Target, a DUF3343 domain-containing protein from Candidatus Avoscillospira: MYDYYFTFRSMTQAQRAVGVLQQAAIYAVLERTPRAISPQGCGYAVKVLRGDVYRAANALRSALVFYEKCYQFSPGGRAKEVFP

Starting binder, a nanobody: QVQLQESGGGTVQPGGSLKLSCSAAPEPYYTIEAMGWFRQAPGQEREFVAGINWNSGDTYYADSVKGRFTISRDNAMNAVYLQMNSVKAEDTAVYYCAALARFVLGGRSRLSVYWGQGTQVTVSS

Co-folded model of the target and the binder:
Amino acid sequence: MYDYYFTFRSMTQAQRAVGVLQQAAIYAVLERTPRAISPQGCGYAVKVLRGDVYRAANALRSALVFYEKCYQFSPGGRAKEVFP
Amino acid sequence: QVQLQESGGGTVQPGGSLKLSCSAAPEPYYTIEAMGWFRQAPGQEREFVAGINWNSGDTYYADSVKGRFTISRDNAMNAVYLQMNSVKAEDTAVYYCAALARFVLGGRSRLSVYWGQGTQVTVSS
Repeated sequence: MYDYYFTFRSMTQAQRAVGVLQQAAIYAVLERTPRAISPQGCGYAVKVLRGDVYRAANALRSALVFYEKCYQFSPGGRAKEVFP
Repeated sequence: QVQLQESGGGTVQPGGSLKLSCSAAPEPYYTIEAMGWFRQAPGQEREFVAGINWNSGDTYYADSVKGRFTISRDNAMNAVYLQMNSVKAEDTAVYYCAALARFVLGGRSRLSVYWGQGTQVTVSS
């Protein structure tokens, strides 16, 4: 099962996103952006399950909380930008 | 509270253009942090169209409107615009302006989304 990450420029925006997702009953975990996406380890990301990615993207947009990018992680740690 | 007023809706031919406007009137202690446009066709859920972060000016679009619609803002007027080009029948909907605003008073802070009343856009021959 692939993990999906929504990336944000700041911890404040990522925390806001977690709050929105939790209110929508979507499991979400705040993490530092994985190195596969940000080799210097800069930035913050919100991880969701594969089954929730579209619902999460819609909840964030409806709350006017805008992520920078969304990435799908496959086993083995490779990241691919996706557009939910 | 933040009052939002849309304008510019109407009937337009397929392939044509239309520009929507939305002005925001925040009450004291409210600060706008983002604005956007949503639309709802009969029998459908309200869907995101375009948004803009107020401080950075970064813009965001639904896939269905990318390349055809452009969101812009006028910070001095607290206004946001949606330029709709190359319109299609599927763009027919009520368009709603929305604002994300923070209320801050006496050490309390709350973010909320505020909505306009909507303006009808109809794409028809």

The target site combines a nonpolar patch (Ala63, Leu64, Phe66) with charged residues (Arg9, Arg16, Arg61, Glu68). The nanobody meets it with its three CDR loops and two framework phenylalanines.

All structures and outcomes here are computed, not measured. Numbering runs sequentially along each chain, without an antibody scheme, and residues below are the binder's unless assigned to the target. Each candidate is built from and compared with the reference, the best design so far.

## Candidate 1

Glutamate 33 changes to aspartate, glycine 36 to valine, aspartate 58 to glutamate and arginine 102 to tryptophan. Glu33 and Asp58 form salt bridges with target Arg16 and Arg9 respectively, Gly36 grazes target Leu64, and Arg102 lies near target Arg16. Is this variant predicted to bind worse?

Result: Yes, far worse, so the starting design remains the reference. No reliable binding arrangement emerges, and no single change can be blamed.

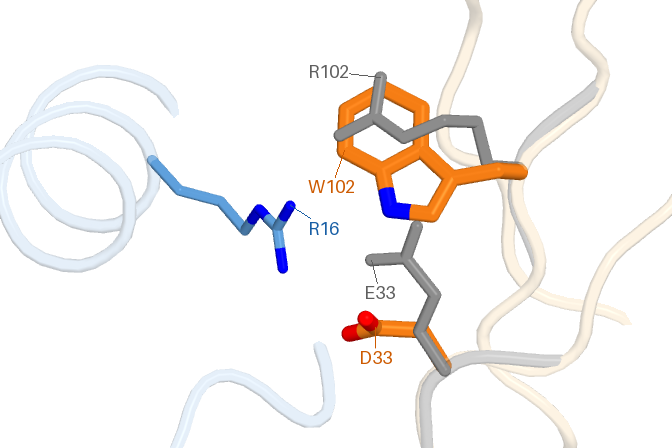
Arginine 102 to tryptophan and glutamate 33 to aspartate, overlaid on the earlier pose near target Arg16, with old side chains gray, new ones orange and target residues blue. Each close-up shows one of several predicted models, with close polar atoms joined by dashes; the text follows the consensus of the predictions, so the two can differ.

## Candidate 2

Serine 112, in CDR3, has no lasting contact with the target. Is the predicted effect of changing it to histidine positive, negative or null?

Result: Strongly positive for computed affinity, and this becomes the reference. His112 makes no lasting contact either, so the contacts leave the gain unexplained.

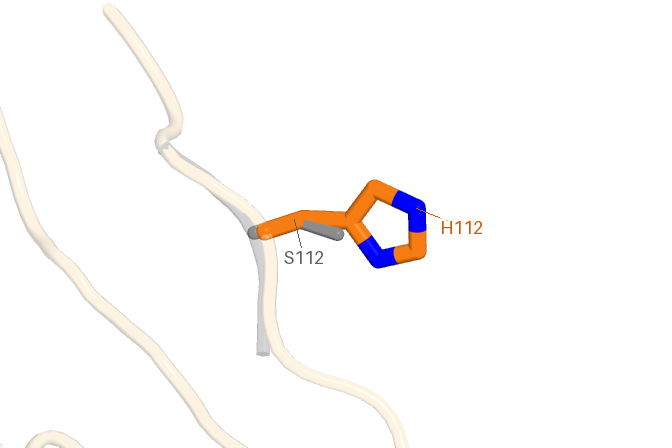
Serine 112 to histidine, with no target residue close enough to draw.

## Candidate 3

In CDR1, Glu33 pairs with target Arg16. Can you tell whether glutamate 33 to isoleucine improves or worsens predicted binding?

Result: It worsens the prediction greatly. Ile33 makes no stable contact and the binder sits differently, suggesting that the salt bridge helps anchor it.

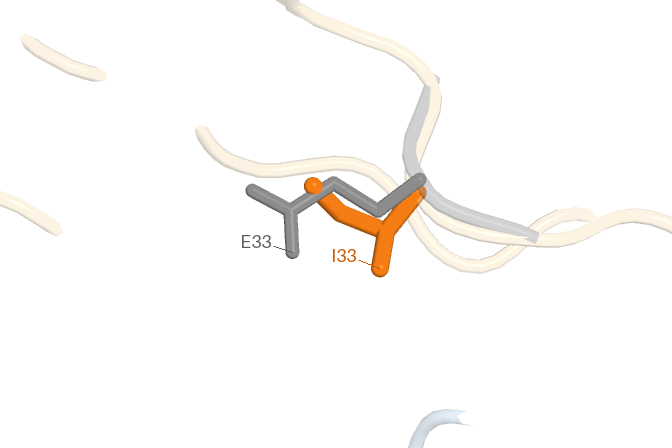
Glutamate 33 to isoleucine, with the old binder overlaid on the new pose and no target residue within drawing range.

## Candidate 4

Asn53, in CDR2, only brushes target Gln13 and Phe66. Would you expect asparagine 53 to tryptophan to damage the interface?

Result: Yes, predicted binding suffers. Trp53 lies against target Gln13, Arg16, Val65 and Phe66, so more contact need not mean a better design. The cause of the loss is unclear.

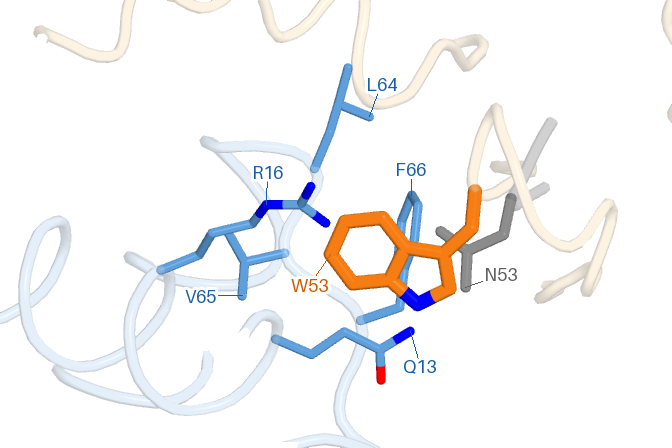
Asparagine 53 to tryptophan, beside target Gln13, Arg16, Val65 and Phe66.

## Candidate 5

Asparagine 53 to tryptophan now comes with arginine 102 to serine. Asn53 skims target Gln13 and Phe66, while Arg102, in CDR3, sits near target Arg16. How would the pair change the interaction?

Result: It is predicted to strengthen it, and both changes enter the reference. Trp53 rests on target Gln13, Val65 and Phe66 and hydrogen-bonds to that phenylalanine's backbone. Ser102 makes no steady contact, yet it is the only difference from candidate 4. Removing repulsion between the arginines plausibly lets the tryptophan settle better.

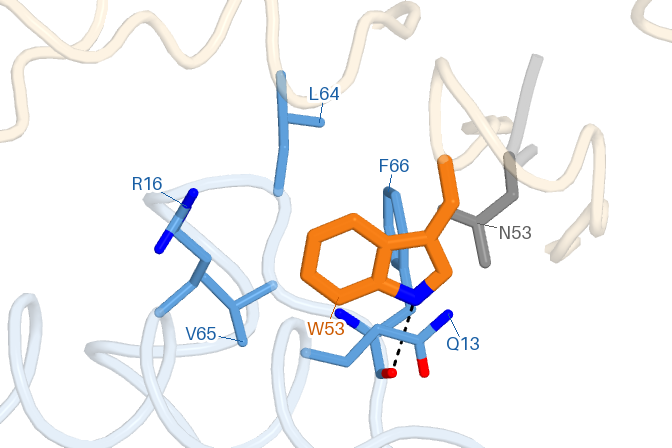
Asparagine 53 to tryptophan in this candidate, with target Gln13, Arg16, Val65 and Phe66.

## Candidate 6

Tyr60, in CDR2, leans on target Phe66 and Glu68, hydrogen-bonding to the latter. Is tyrosine 60 to lysine an upgrade over the reference?

Result: No, it is a large predicted downgrade. Lys60 still touches target Phe66 but, despite its charge, does not pair with target Glu68. Trp53 also loses its hydrogen bond. A rigid ring probably positions a polar group better than a flexible chain.

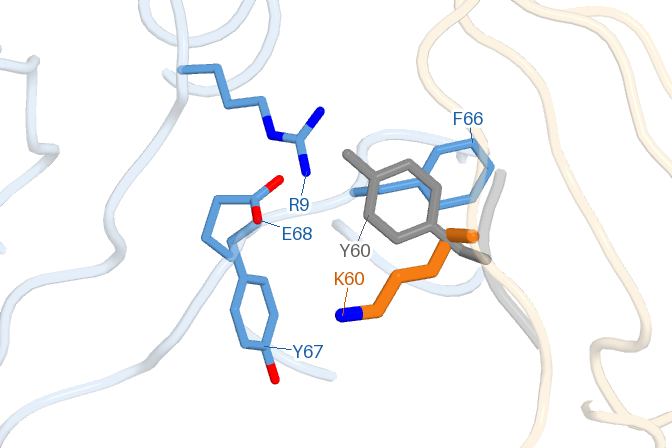
Tyrosine 60 to lysine, near target Arg9, Phe66 and Glu68.

## Candidate 7

Tyrosine 29 changes to glycine, tryptophan 54 to methionine, arginine 110 to threonine and leucine 111 to aspartate. The first two lack steady contacts. In CDR3, Arg110 touches target Gln23, while Leu111 covers target Arg16, Gly19 and Val20 and hydrogen-bonds through its backbone to target Gln23. Is this variant expected to bind worse?

Result: No, it is predicted to bind better, and all four changes carry forward. Asp111 forms a salt bridge with target Arg16, while the other three make no lasting contact. Ala98 and Leu100 now meet target Leu64. The new charge pair may contribute, though its effect is not isolated.

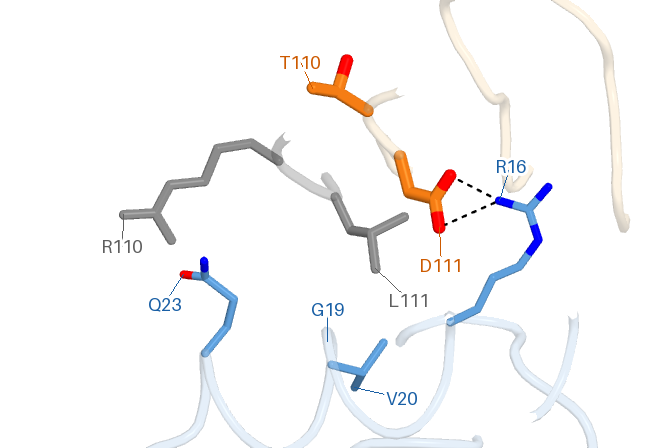
Leucine 111 to aspartate and arginine 110 to threonine, with target Arg16, Gly19, Val20 and Gln23.

## Candidate 8

Leu100, in CDR3, sits against target Leu64. Is the effect of leucine 100 to methionine on computed affinity positive, negative or null?

Result: About null in the prediction, so the reference keeps leucine. Met100 holds the same contact, probably because it is similarly sized, nonpolar and flexible.

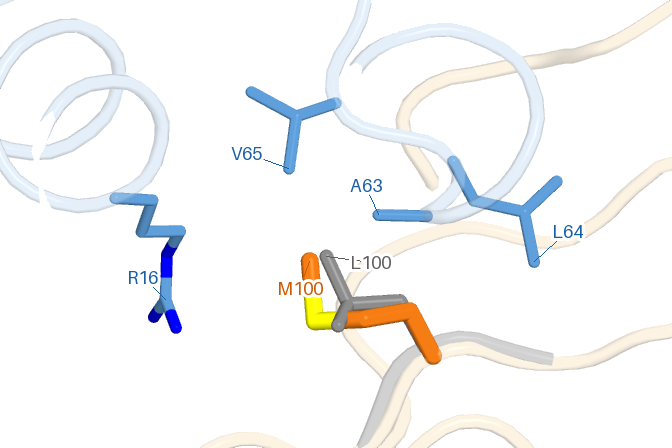
Leucine 100 to methionine, beside target Arg16 and Leu64.

## Candidate 9

Methionine 35 changes to leucine, tryptophan 53 to isoleucine, and alanine 98 and valine 113 both to phenylalanine. Met35 grazes target Leu64 and Phe66, and Trp53 spans target Gln13, Arg16, Val65 and Phe66. Ala98 meets target Leu64, and Val113 target Ala63. Can you tell whether this improves or worsens binding?

Result: It sharply worsens predicted binding, leaving no dependable pose. Two bulky rings may crowd the nonpolar patch, though losing Trp53 could also matter.

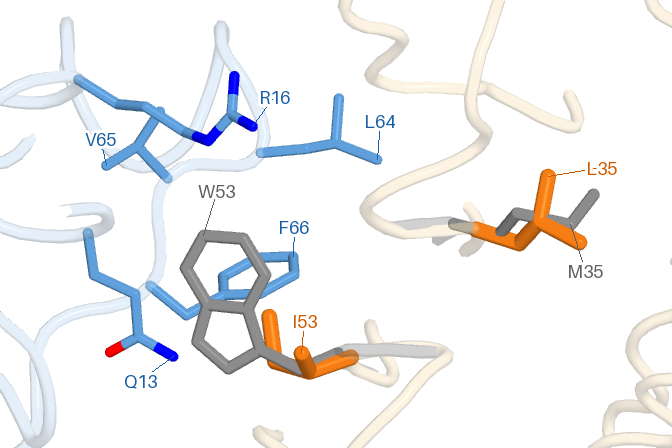
Tryptophan 53 to isoleucine and methionine 35 to leucine, overlaid on the earlier pose near target Gln13, Leu64 and Phe66.

## Candidate 10

Tryptophan 53 changes to lysine, serine 102 and leucine 105 both to arginine, and aspartate 111 to tyrosine. Trp53 hydrogen-bonds to target Phe66, and Leu105 has no steady contact. Ser102 brushes target Arg16, with which Asp111 pairs. Would you say this damages the interface?

Result: Yes, modelled binding suffers badly. The binder shifts, bringing Lys53 to target Ser62 and Leu64, and Tyr111 to target Arg61. Both salt bridges to target Arg16 vanish. Added positive charge probably suits this arginine-rich site poorly.

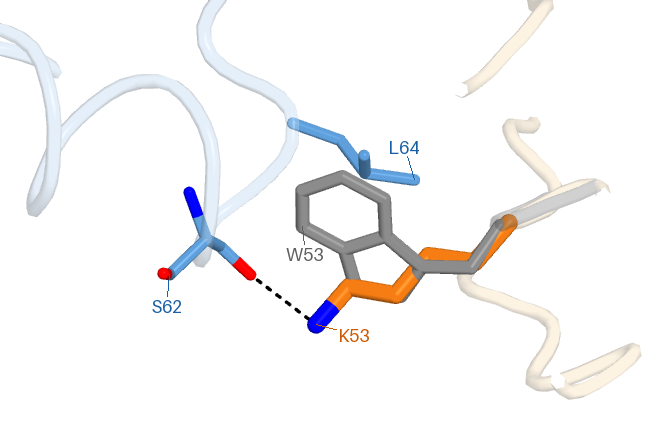
Tryptophan 53 to lysine near target Ser62 and Leu64, with the old binder overlaid on the new pose.

## Candidate 11

Leu100 touches target Leu64, and Val113 touches target Ala63. How would leucine 100 to valine with valine 113 to threonine change the interaction?

Result: It is predicted to weaken it greatly, and the binder's placement becomes uncertain. Valine is shorter than leucine and threonine more polar than valine, so either change could loosen the nonpolar packing.

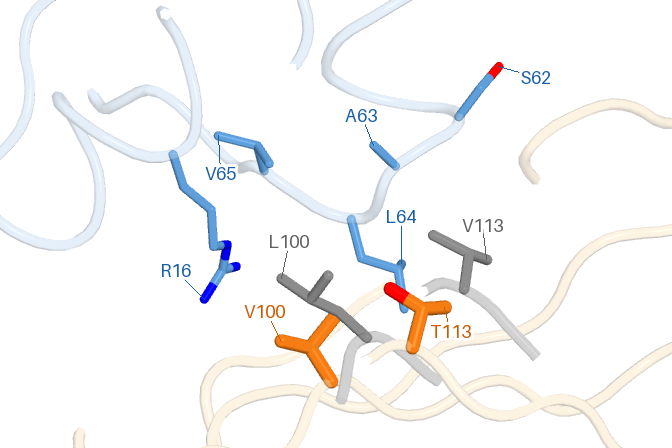
Leucine 100 to valine and valine 113 to threonine, near target Ala63 and Leu64.

## Candidate 12

Tyr60 contacts target Phe66 and hydrogen-bonds to target Glu68. Is tyrosine 60 to isoleucine an upgrade for binding?

Result: No, it is a steep predicted downgrade. Like lysine, isoleucine reaches target Phe66 but loses target Glu68, which suggests that tyrosine's value lies in engaging both.

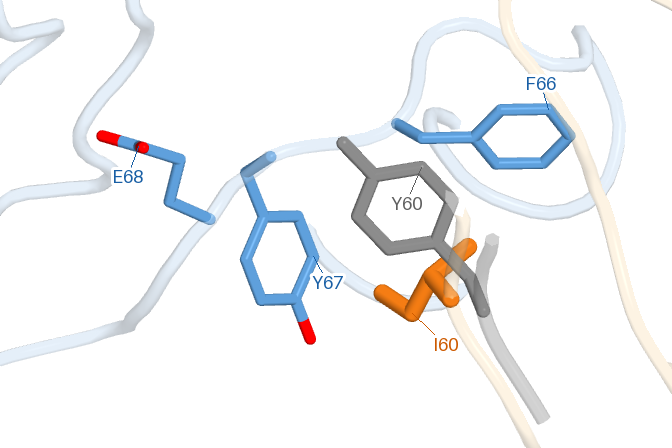
Tyrosine 60 to isoleucine, with target Phe66, Tyr67 and Glu68.

## Candidate 13

Glutamate 33 changes to aspartate and tryptophan 53 to proline. Glu33 pairs with target Arg16, and Trp53 covers target Gln13, Arg16, Val65 and Phe66. Is this variant predicted to bind worse?

Result: Yes, the prediction is worse. Asp33 keeps the salt bridge, but Pro53 touches only target Phe66, and Tyr60 parts from target Glu68. Losing the broad ring is a plausible cause, though the shorter acid may contribute.

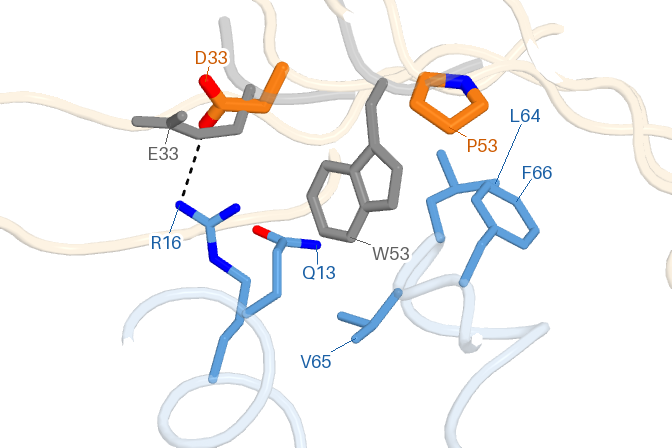
Tryptophan 53 to proline and glutamate 33 to aspartate, beside target Gln13, Arg16 and Phe66.

## Candidate 14

Alanine 34 changes to leucine, aspartate 58 to asparagine, leucine 100 to isoleucine and aspartate 111 to glutamate. In that order, the old residues meet target Phe66, Arg9, Leu64 and Arg16. Is the predicted effect positive, negative or null?

Result: Strongly negative for computed affinity, with no trustworthy pose. Added bulk, lost charge or altered shape could each be responsible.

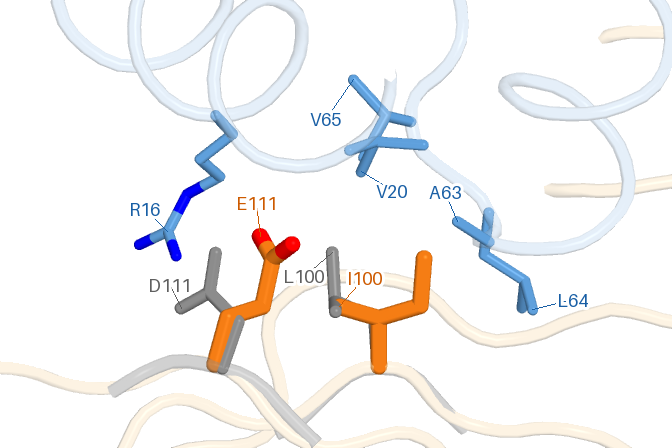
Aspartate 111 to glutamate and leucine 100 to isoleucine, overlaid on the earlier pose near target Arg16 and Leu64.

## Candidate 15

Val113, in CDR3, rests on target Ala63. Can you tell whether valine 113 to alanine improves or worsens binding?

Result: It worsens predicted binding. Ala113 loses the contact, probably because a lone methyl group cannot reach.

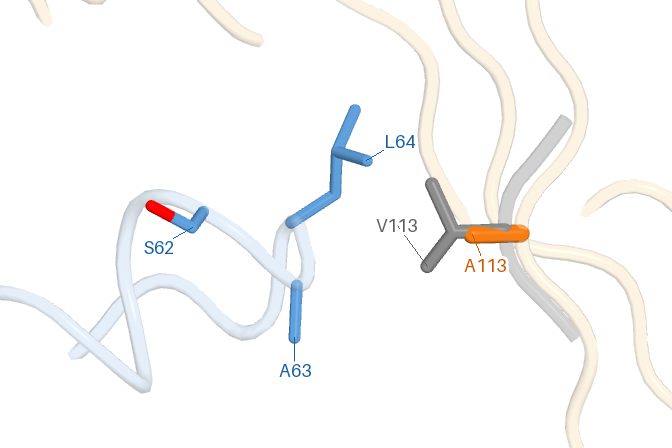
Valine 113 to alanine, with target Ser62, Ala63 and Leu64.

## Candidate 16

Alanine 34 changes to isoleucine, aspartate 58 to glycine, alanine 99 to leucine and serine 102 to glycine. Ala34 touches target Phe66 and Asp58 pairs with target Arg9, while Ala99 and Ser102 skim target Leu64 and Arg16 respectively. Would you expect damage to the interface?

Result: Yes, predicted binding suffers greatly. Ile34 adds contact with target Leu64, but the salt bridge to target Arg9 and the Trp53 hydrogen bond disappear. These losses may outweigh the extra packing.

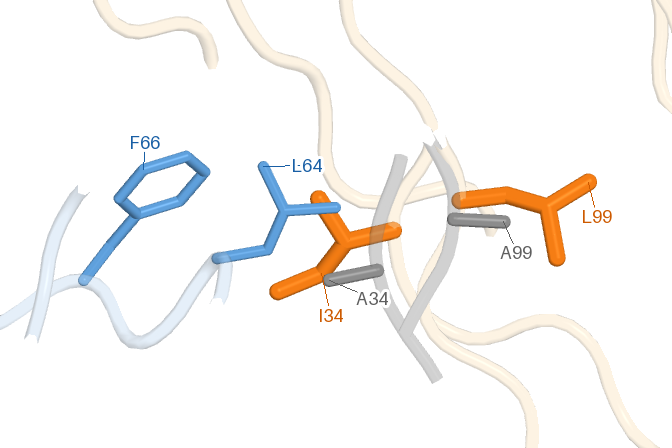
Alanine 34 to isoleucine and alanine 99 to leucine, beside target Leu64 and Phe66.

## Candidate 17

Leu100 presses against target Leu64. How would leucine 100 to aspartate change the interaction?

Result: It is predicted to weaken it severely. Asp100 still touches target Leu64 and gains a salt bridge with target Arg16, but Glu33 loses its own, and Ala98 leaves target Leu64. The change appears merely to swap one charge pair for another while placing an acid against a nonpolar surface.

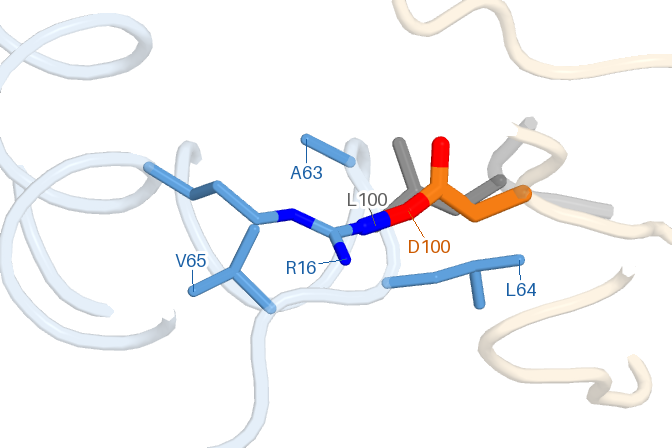
Leucine 100 to aspartate, near target Arg16 and Leu64.

## Candidate 18

Isoleucine 52 and tyrosine 60 both change to leucine, alanine 98 to glycine and leucine 100 to phenylalanine. Ile52 grazes target Phe66, Tyr60 engages target Phe66 and Glu68, and the other two meet target Leu64. Is this an upgrade over the reference?

Result: No, it is a large predicted downgrade. The binder sits differently, with Leu60 on target Leu64 and Phe100 against target Arg61, Val65, Phe66 and Tyr67. Losing tyrosine probably contributes, since both single replacements of it fare badly.

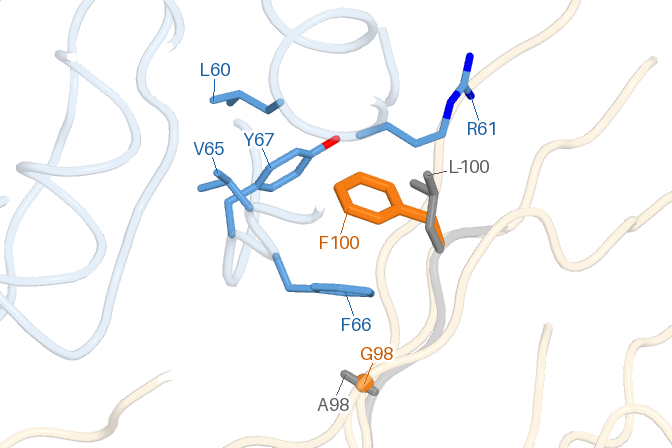
Leucine 100 to phenylalanine and alanine 98 to glycine near target Arg61, Phe66 and Tyr67, with the old binder overlaid on the new pose.

## What the predictions favor

The best design is candidate 7: QVQLQESGGGTVQPGGSLKLSCSAAPEPGYTIEAMGWFRQAPGQEREFVAGIWMNSGDTYYADSVKGRFTISRDNAMNAVYLQMNSVKAEDTAVYYCAALASFVLGGRSTDHVYWGQGTQVTVSS

It carries Gly29, Trp53, Met54, Ser102, Thr110, Asp111 and His112. Its interface is modelled with confidence, and it is predicted to bind far better than the start.

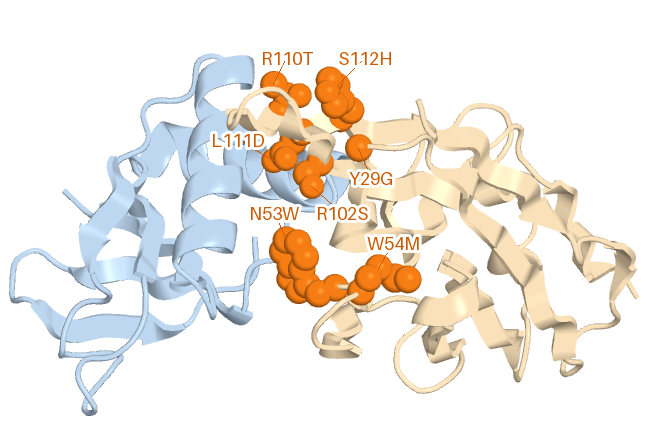
The final complex, with the target pale blue, the binder pale orange and side chains that differ from the start as orange spheres.

The predictions favor acids facing the target's arginines: Glu33 and Asp111 at target Arg16, and Asp58 at target Arg9. Around target Phe66 they favor aromatic residues that also form hydrogen bonds, namely Tyr60 and Trp53, although the tryptophan helps with serine at 102 and hurts with arginine there. His112 is favored for reasons the contacts do not reveal.

Target Ala63 and Leu64 appear to suit modest nonpolar partners: Ala98, leucine or methionine at 100, and Val113. Framework Phe38 and Phe48 add packing around target Arg61, though no candidate tests them.

The predictions argue against replacing Tyr60, removing the acid at 33, shortening Val113 or putting an acid at 100. Less certainly, because those changes come in groups, they also discourage extra positive charge and added bulk against the nonpolar patch.